# Shaping a nanobody against a putative restriction endonuclease domain

The target was a putative restriction endonuclease domain-containing protein.

Target sequence: MEYASSYDPITAGAFAQFGFPEHLKCELVHGIIRRRNDRTPAQAKISSNVLTNLRSKLRGTDRRPYGFDTGVRVTDTDVRYPDVSVCYDSSATHCREVPRVLTDPIVIIEVCSGSTGRFDETAKLGQYRHLPSLDTIVFVDPEAETARVVQRLGPQSWRDDLFAQPHDVMLPALDLTIPHTEIFARD

Starting nanobody, numbered sequentially along the chain: EVQLVESGGGVVQPGGSLRLSCAASGFTFSEYDMYWYRQAAGIERELIAYISDDGDAAYVDSVKGRFTISRDNSENTMYLQMNSLRAEDTGLYYCARDSEPSGSSGPYDMRPKHWGQGTLVTVSS

Here is the predicted structure of the unmutated complex.
């Protein structure tokens, strides 16, 4: 489906060199720069809960969790910024002070912006499933206090579970579970 | 009808300066983010500068420190001040308007939808 394109897609490399002001949060989707939404207080709190839990459980291991400002290079024309990602610590290339872009995440956790995020989830899921390193993708619904867990079963197969009731999130590749109460903690 | 008209291009020596203007009409200028793109011969248009509706700017590394984007919402005009020009800055310079108003909810594509005709900048001895 091609409309009269008067420019070529922006590459992930070119995007990484584009110096946005700190308050302007952007991502790259199919070679087009997309402005990311501000997070709601609920999204920020849940993301912080998940990140804190993972930092505590992964301390001293070779796996490191990253927050909202760390990008993931999904393709040569896509860079996404999940709320939480986990990657092996191959730190020689990741010790830089500027925002890093990961290429091999093991886990991605997205905290969704209410009921209107379903199309965005579908697009993100389609991109993330092509990352060979990725074992588990989680979409957290702040309003329903539920999670959708997409678990890799093989190179091209996944199990997609939507839990309608409180349910702990299992992350087999990390050998840990995030309790439901920790994700949605109010304190 | 949305119209964007670039002006200010010309021939300049290396190290020189030019100021480009983009006059906008047919829409509420203050509601939209705006872009400068350039196109060198034989290659695709590249995004070089961005300005939000309230004046926050971003630049590709190759022009940062040399180029300044600005806007005057009362005059419906965007500017690109280009200093320390180099031969590789030669090309057609386009202003473009974003596809959506700045206040659009949810994630939205920063995709140029409306373009000017371009103004030619030539940097040569």
């Amino acid at each position: 489906m091609e409309y009269a394109s008067s420019y070529d897609p922006i590459t992930a490399g070119a995007f990484a060199q584009f110096g946005f002001p700190e308050h302007l949060k952007c991502e790259l989707v199919h070679g087009i720069i997309r402005r990311r939404n501000d997070r709601t207080p609920a999204q920020a709190k849940i993301s912080s809960n998940v990140l804190t839990n993972l930092r505590s459980k992964l301390r001293g291991t070779d796996r490191r969790p990253y927050g909202f400002d760390t990008g993931v290079r999904v393709t040569d024309t896509d860079v996404r910024y999940p709320d939480v990602s986990v990657c092996y610590d191959s730190s020689a290339t990741h010790c830089r002070e500027v925002p890093r872009v990961l290429t091999d995440p093991i886990v991605i956790i997205e905290v969704c912006s209410g009921s209107t995020g379903r199309f965005d989830e579908t697009a993100k899921l389609g991109q993330y499933r092509h990352l060979p390193s990725l074992d588990t993708i989680v979409f957290v619904d702040p309003e329903a206090e539920t999670a959708r867990v997409v678990q890799r079963l093989g190179p091209q197969s996944w199990r997609d579970d939507l839990f309608a009731q409180p349910h702990d999130v299992m992350l087999p590749a990390l050998d840990l579970t995030i309790p439901h109460t920790e994700i949605f903690a109010r304190d | 009808e949305v119209q964007l008209v670039e002006s200010g291009g010309g021939v300049v020596q290396p190290g020189g300066s030019l100021r480009l203007s983009c006059a906008a009409s047919g829409f509420t200028f203050s509601e939209y983010d705006m872009y400068w793109y350039r196109q060198a011969a034989g290659i695709e248009r590249e995004l070089i500068a961005y300005i939000s509706d309230d004046g926050d700017a971003a630049y590709v590394d190759s022009v940062k420190g040399r180029f300044t984007i600005s806007r005057d919402n009362s005059e419906n005009t965007m500017y690109l001040q280009m200093n320390s020009l180099r031969a590789e800055d030669t090309g057609l310079y386009y202003c473009a308007r974003d596809s959506e108003p700045s206040g659009s909810s949810g994630p939205y594509d920063m995709r140029p939808k409306h373009w000017g005709q371009g103004t030619l900048v030539t940097v040569s001895s």

Every structure and every effect on binding described here came from computation, with no experiment behind it.

## CDR2 and the far end of CDR3

The first candidate combined A58->E with P112->W, and predicted affinity fell. Binder A58 in CDR2 had rested against target F18 and F20, and binder P112 in CDR3 against target Y7. The variant could not be placed reliably. A charge beside aromatic rings or a bulky replacement for proline could each have been responsible. The starting design remained the incumbent.

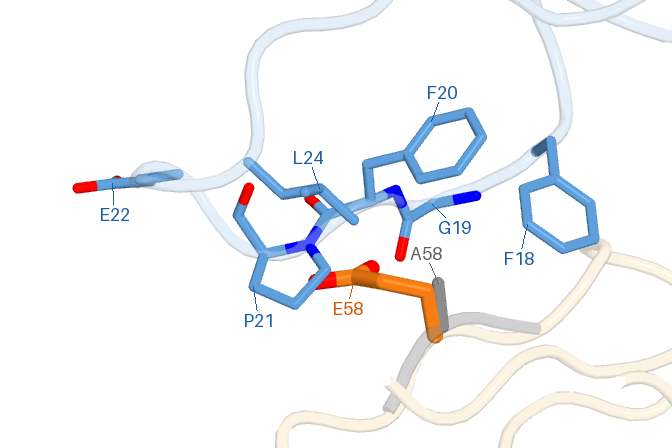
A58->E is shown near target F18 and F20 on the earlier pose, with the old side chain gray, the new one orange and target residues blue. Here and below, any dashes link polar atoms that lie close in one sampled model; a bond that most other predictions lack is treated as absent in the text.

M110->E, in CDR3, was predicted to weaken binding. The methionine had lain against target C26, I33 and R35, with a backbone hydrogen bond to I33. No dependable pose emerged for glutamate, whose charge probably suited this partly nonpolar surface poorly.

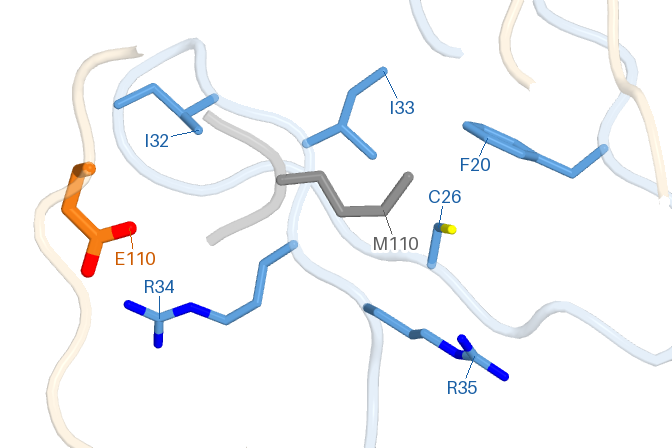
M110->E is overlaid on the earlier pose beside target C26, I33 and R35.

## The base and middle of CDR3

D98->L with G106->D gave a large predicted gain, and this candidate became the incumbent. Binder D98 had lacked a steady partner, whereas leucine settled against target I32, a natural hydrophobic pairing. Binder position 106 went from grazing target N37 to grazing R34 and F119.

The pose also shifted. Binder Y35 and R45 gained hydrogen bonds to the backbones of target I33 and D8, respectively, while binder Y108 let go of target R35. The leucine contact offered a plausible explanation, but neither mutation was tested alone.

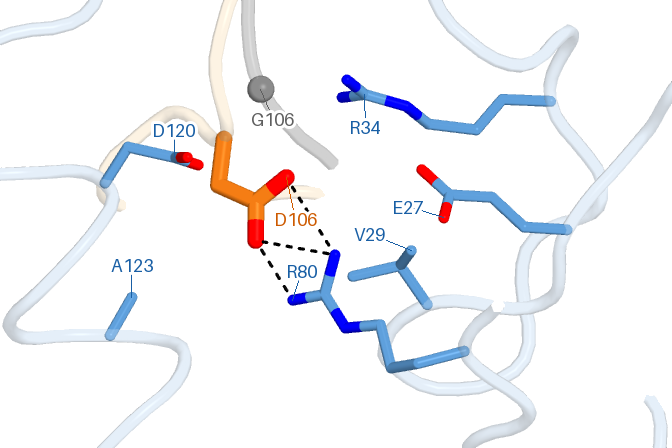
G106->D is shown in the new pose among target V29, R34, R80 and D120.

Computed binding went down with G103->T and S104->A. Threonine added only a faint contact with target R35 to the one glycine had made with target N37, and binder position 104 kept its backbone hydrogen bond to target R34. These contacts did not explain the loss.

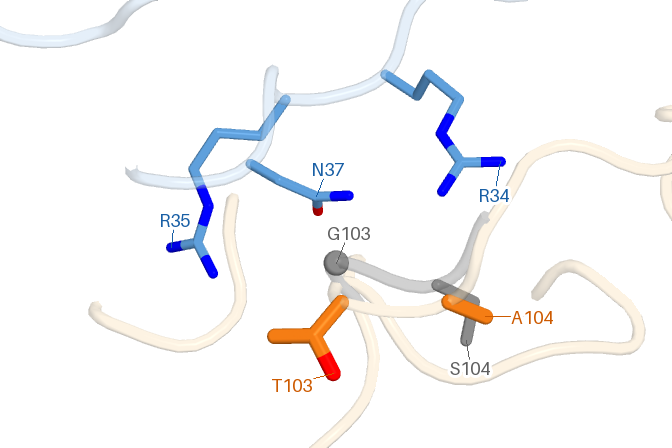
G103->T and S104->A appear beside target R34, R35 and N37.

Pairing L98->A with D106->E produced a large predicted loss. Binder L98 had leaned on target I32, and binder D106 had skimmed target R34 and F119. Alanine may have been too short to reach the isoleucine, but without a trustworthy pose or separate tests, the longer glutamate could not be excluded as a cause.

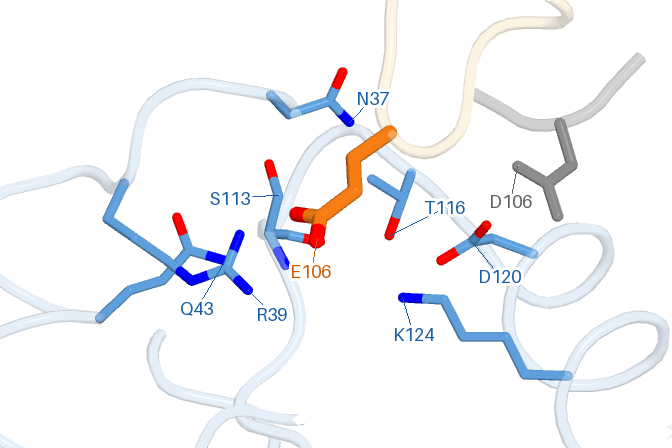
D106->E is overlaid on the earlier pose near target N37, T116, D120 and K124.

## CDR2 and the CDR3 loop

Predicted affinity fell sharply with S52->Y. The small CDR2 serine had only brushed target R35, and the tyrosine variant had no reliable placement. A large ring may not have fitted there, since even a lightly engaged residue can have little room around it.

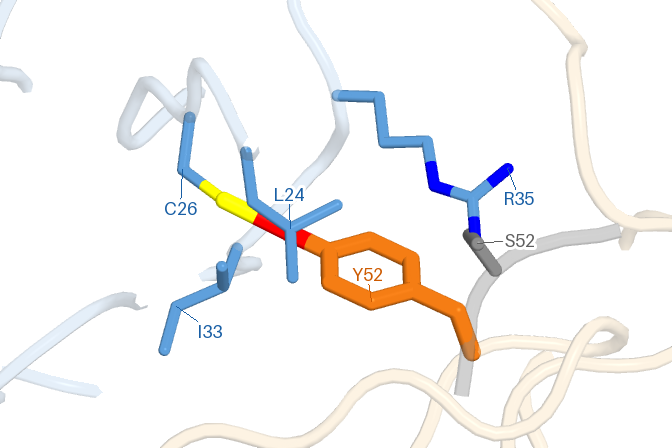
S52->Y is shown with target L24, C26, I33 and R35.

The candidate carrying A58->F and D106->Y was inferior by the score. It docked differently: binder position 58 left target F18 and F20 for H23, L24 and R35, while binder position 106 moved from the vicinity of target R34 and F119 onto target Y3. Both rings found partners, but perhaps at the cost of a better overall arrangement.

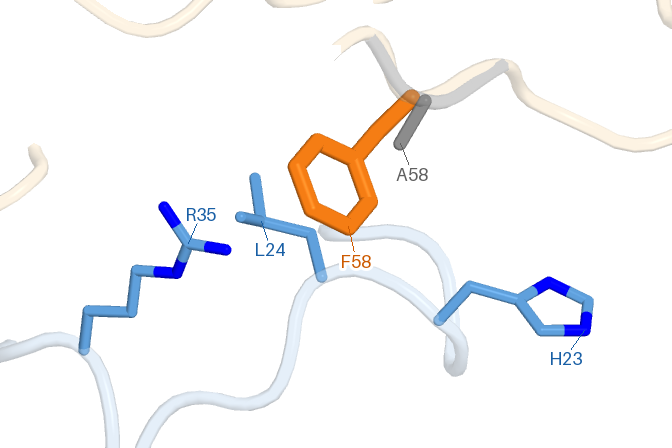
A58->F is shown in the new pose beside target H23, L24 and R35.

Y59->R with P107->L brought a predicted loss. In CDR2, a slight contact with target F18 gave way to a backbone hydrogen bond with target G19. In CDR3, proline had grazed target R34 and F119, and leucine made similarly light contacts with target V29, H30, R80 and F119.

Elsewhere, binder D61 engaged target Q17, but binder E44 and R45 lost contacts with target Y7 and D8, and binder S102 lost its hydrogen bond to target R35. The new interactions apparently did not repay those given up.

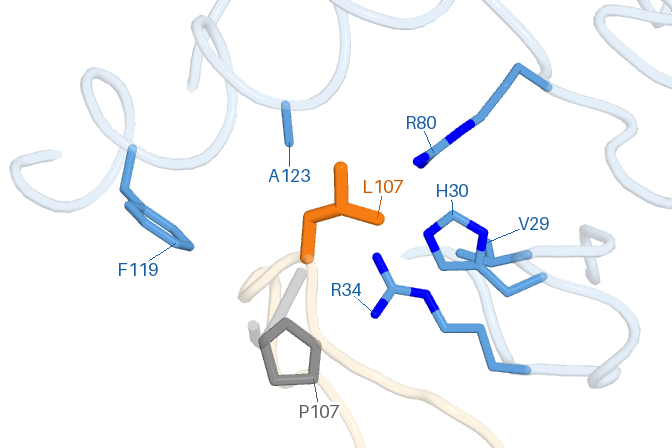
P107->L appears among target V29, H30, R34, R80 and F119.

Computed binding dropped steeply with Y50->D and S104->M. Binder Y50 in CDR2 had covered target L24 and C26, and the backbone of binder S104 had bonded to target R34. No convincing pose remained. Trading an aromatic surface for a short, charged group was a likely cost, although methionine may have contributed.

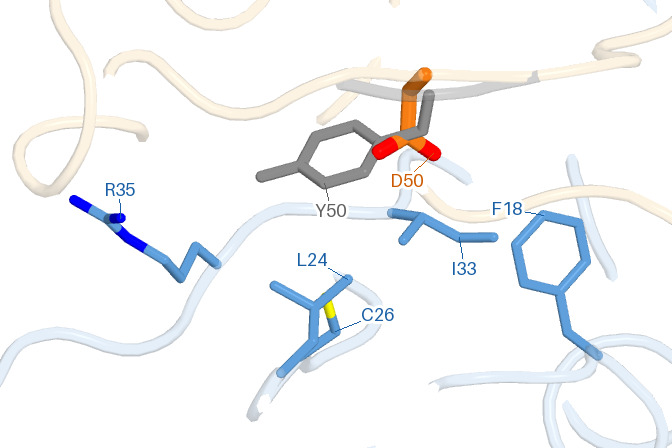
Y50->D is overlaid on the earlier pose near target L24, C26 and R35.

## Around target residues 32 to 37

L98->N together with S104->Q was predicted to weaken binding greatly. These binder positions had supplied the packing against target I32 and a backbone hydrogen bond to target R34, and the variant's placement was uncertain. Asparagine is close to leucine in size but polar. As with the earlier alanine, the result was consistent with a need for hydrophobic bulk at position 98, though both came with a second mutation.

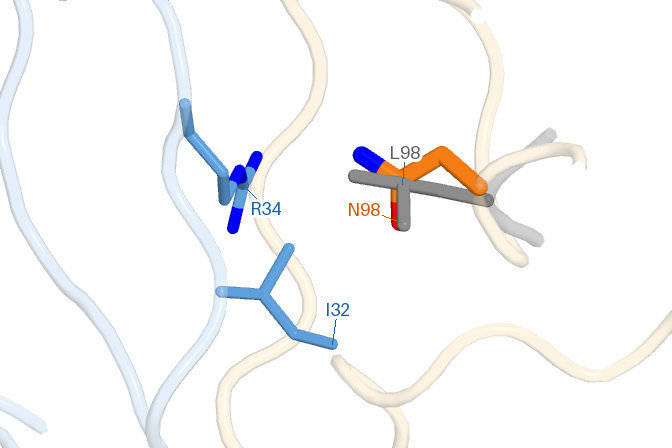
L98->N is shown beside target I32 and R34.

With G103->F alone, predicted affinity fell. Glycine had lightly touched target N37, while phenylalanine found no steady partner, although binder L47 gained contact with target I33. The loop may have given up glycine's backbone freedom for little in return.

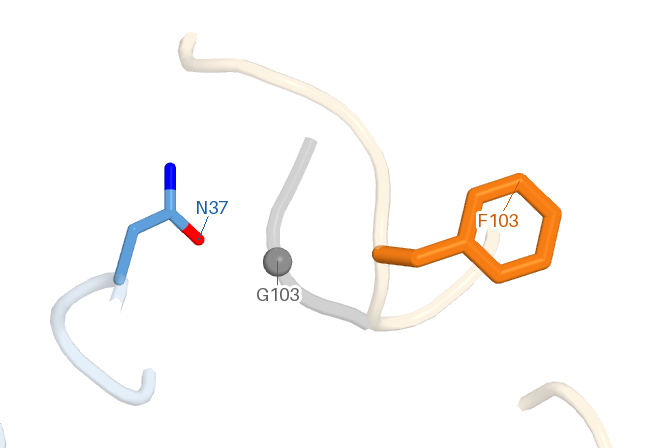
G103->F appears near target N37.

Predicted affinity rose with D54->I and S105->G, and both mutations passed into the new incumbent. Binder position 54 in CDR2 surrendered a salt bridge to target R35, leaving isoleucine without a steady contact. Binder S105 had skimmed target R34, T116 and D120, whereas glycine formed a backbone hydrogen bond to R34.

Binder D33 and Y50 also gained hydrogen bonds to the backbone of target R35, and binder D106 met target A123. A closer fit along this stretch may have outweighed the salt bridge, but the credit belonged to the pair.

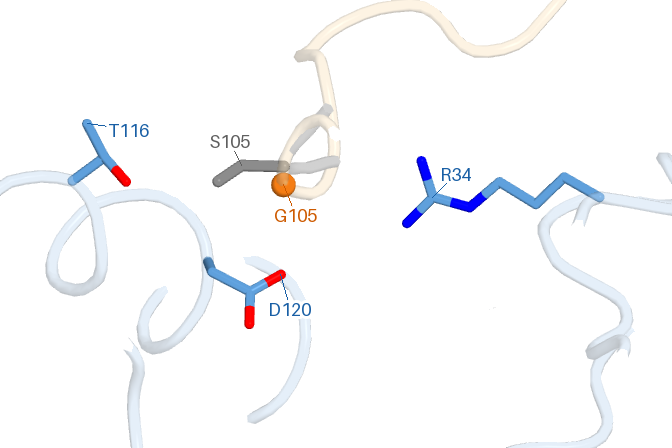
S105->G is shown with target R34, T116 and D120.

L98->I with R111->I left computed binding essentially unchanged, so the incumbent stayed. Isoleucine at binder position 98 only brushed target I32 and R34. Binder R111 had formed a salt bridge with target E2 and rested on target A4 and Y7, while its replacement merely grazed target Y7 and I32. New packing of binder Y50 on target I33 and binder I54 on target R35 may have compensated.

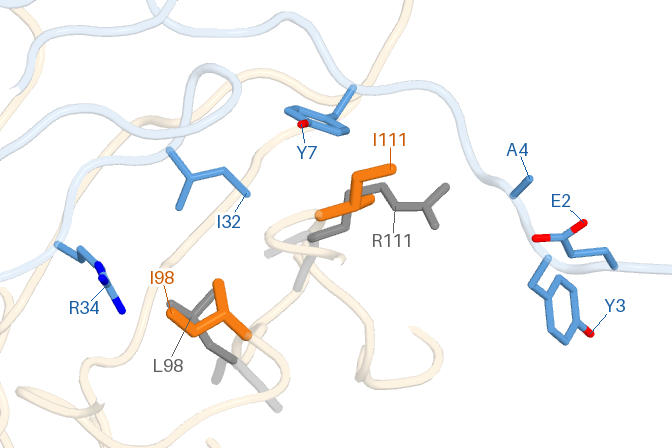
L98->I and R111->I appear with target E2, A4, Y7, I32 and R34.

## CDR1

D33->F caused a large predicted loss. Binder D33 had hydrogen-bonded to the backbone of target R35, and the variant could not be docked with confidence. The phenylalanine side chain cannot make that bond, and its bulk may also have crowded the target strand.

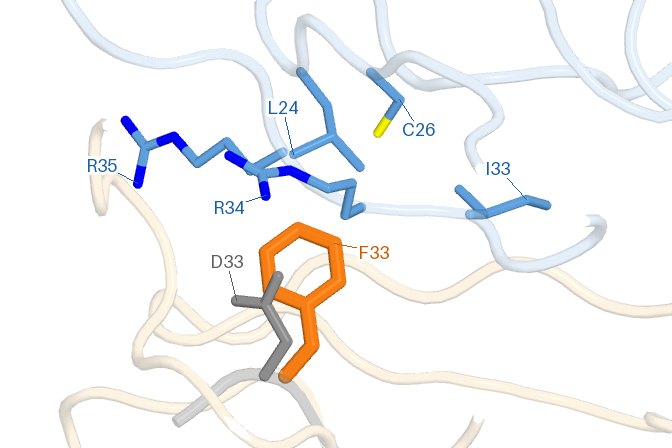
Binder D33->F is shown near target I33, R34 and R35.

Y35->N lowered predicted affinity. The binder's tyrosine had both lain against target I32 and bonded to the backbone of target I33. Asparagine, polar but probably too short, held no steady contact. The pose shifted, adding contacts around target Q17, F18 and G19 but breaking the bond from binder D33 to target R35 and some packing on target Y7.

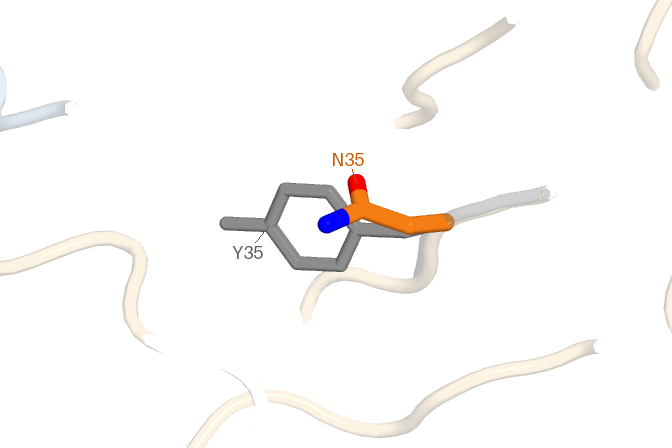
Binder Y35->N is shown with the earlier binder laid onto the new pose.

## The two sides of CDR3

K113->I was predicted to strengthen binding and was carried into the incumbent. The binder's lysine had made no steady contact, whereas isoleucine nestled against target Y7 and I32. As a lone mutation it could be credited with the gain, probably because a branched hydrocarbon suited these aromatic and aliphatic neighbors. The gain came even though binder M110 lost contact with target V29, H30 and R34.

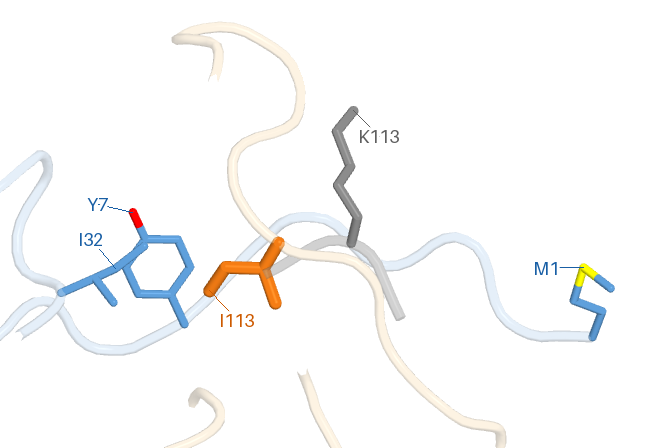
K113->I appears beside target M1, Y7 and I32.

Computed binding went far down with G103->D. In this incumbent, the glycine backbone had hydrogen-bonded to target N37. Aspartate found no lasting partner and the pose shifted. Binder D33 and Y50 lost their bonds to target R35, and binder D106 lost its salt bridge to target R80. Since threonine and phenylalanine had also accompanied losses here, a need for glycine's small size or flexibility seemed likelier than an effect of charge alone.

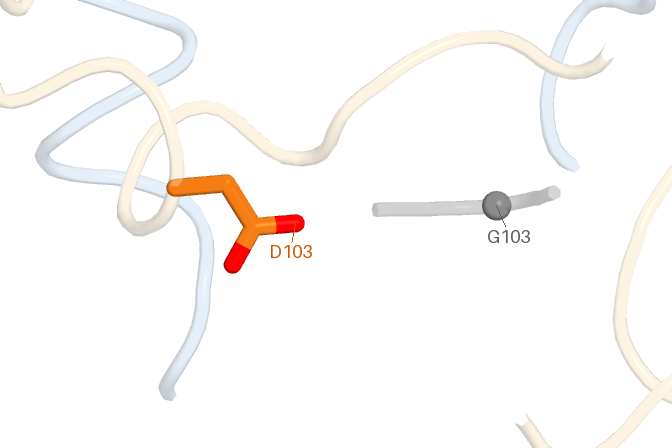
G103->D is shown with the earlier binder laid onto the new pose.

The combination of G103->A and P112->A was far inferior by the score. Binder position 103 exchanged its bond to target N37 for a glancing contact with target F119, and binder position 112 no longer rested on target Y7 and I32. Binder Y50 also lost its bond to target R35. Even a methyl group may have disturbed the loop at 103, but removing the proline was an equally plausible cause.

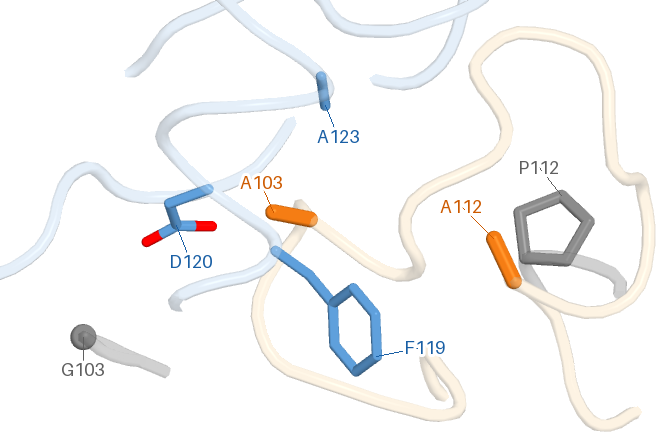
G103->A and P112->A are shown in the new pose with target F119, D120 and A123.

## The whole interface

The best design carried D54->I, D98->L, S105->G, G106->D and K113->I. It showed a large predicted gain over the start, and its interface was modelled with confidence.

Final sequence: EVQLVESGGGVVQPGGSLRLSCAASGFTFSEYDMYWYRQAAGIERELIAYISDIGDAAYVDSVKGRFTISRDNSENTMYLQMNSLRAEDTGLYYCARLSEPSGSGDPYDMRPIHWGQGTLVTVSS

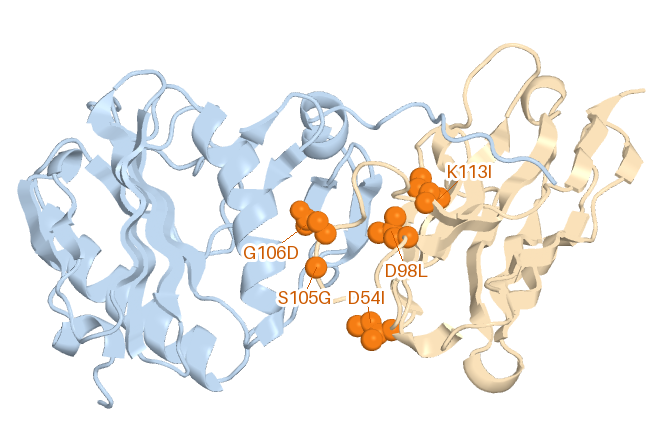
The final complex is shown with the target pale blue, the binder pale orange and the side chains that differ from the start as orange spheres.

The predictions favored hydrophobic cover for target Y7 and I32. Binder P112 and I113 touched both, with W115 on the tyrosine and L98 and Y35 on the isoleucine. A second nonpolar patch, target I10, F18 and F20, was met by binder L47, A58 and V60.

They also favored side chains able to hydrogen-bond to the backbone of target I33 and R35: aspartate at binder position 33 and tyrosines at 35 and 50. Glycines at binder positions 103 and 105 offered their own backbones to target N37 and R34. Salt bridges joined binder D53 to target R35, binder D106 to target R34 and R80, and binder R45 to target E2, although other bridges had been given up without a net predicted loss.

The single mutations argued against large rings at binder positions 33 and 52, a short side chain at 35, replacing G103 and, in the starting design, an acid at 110. Less directly, the paired mutations favored keeping binder position 58 small, 50 aromatic, 107 and 112 as proline, and 98 as a branched hydrophobic residue.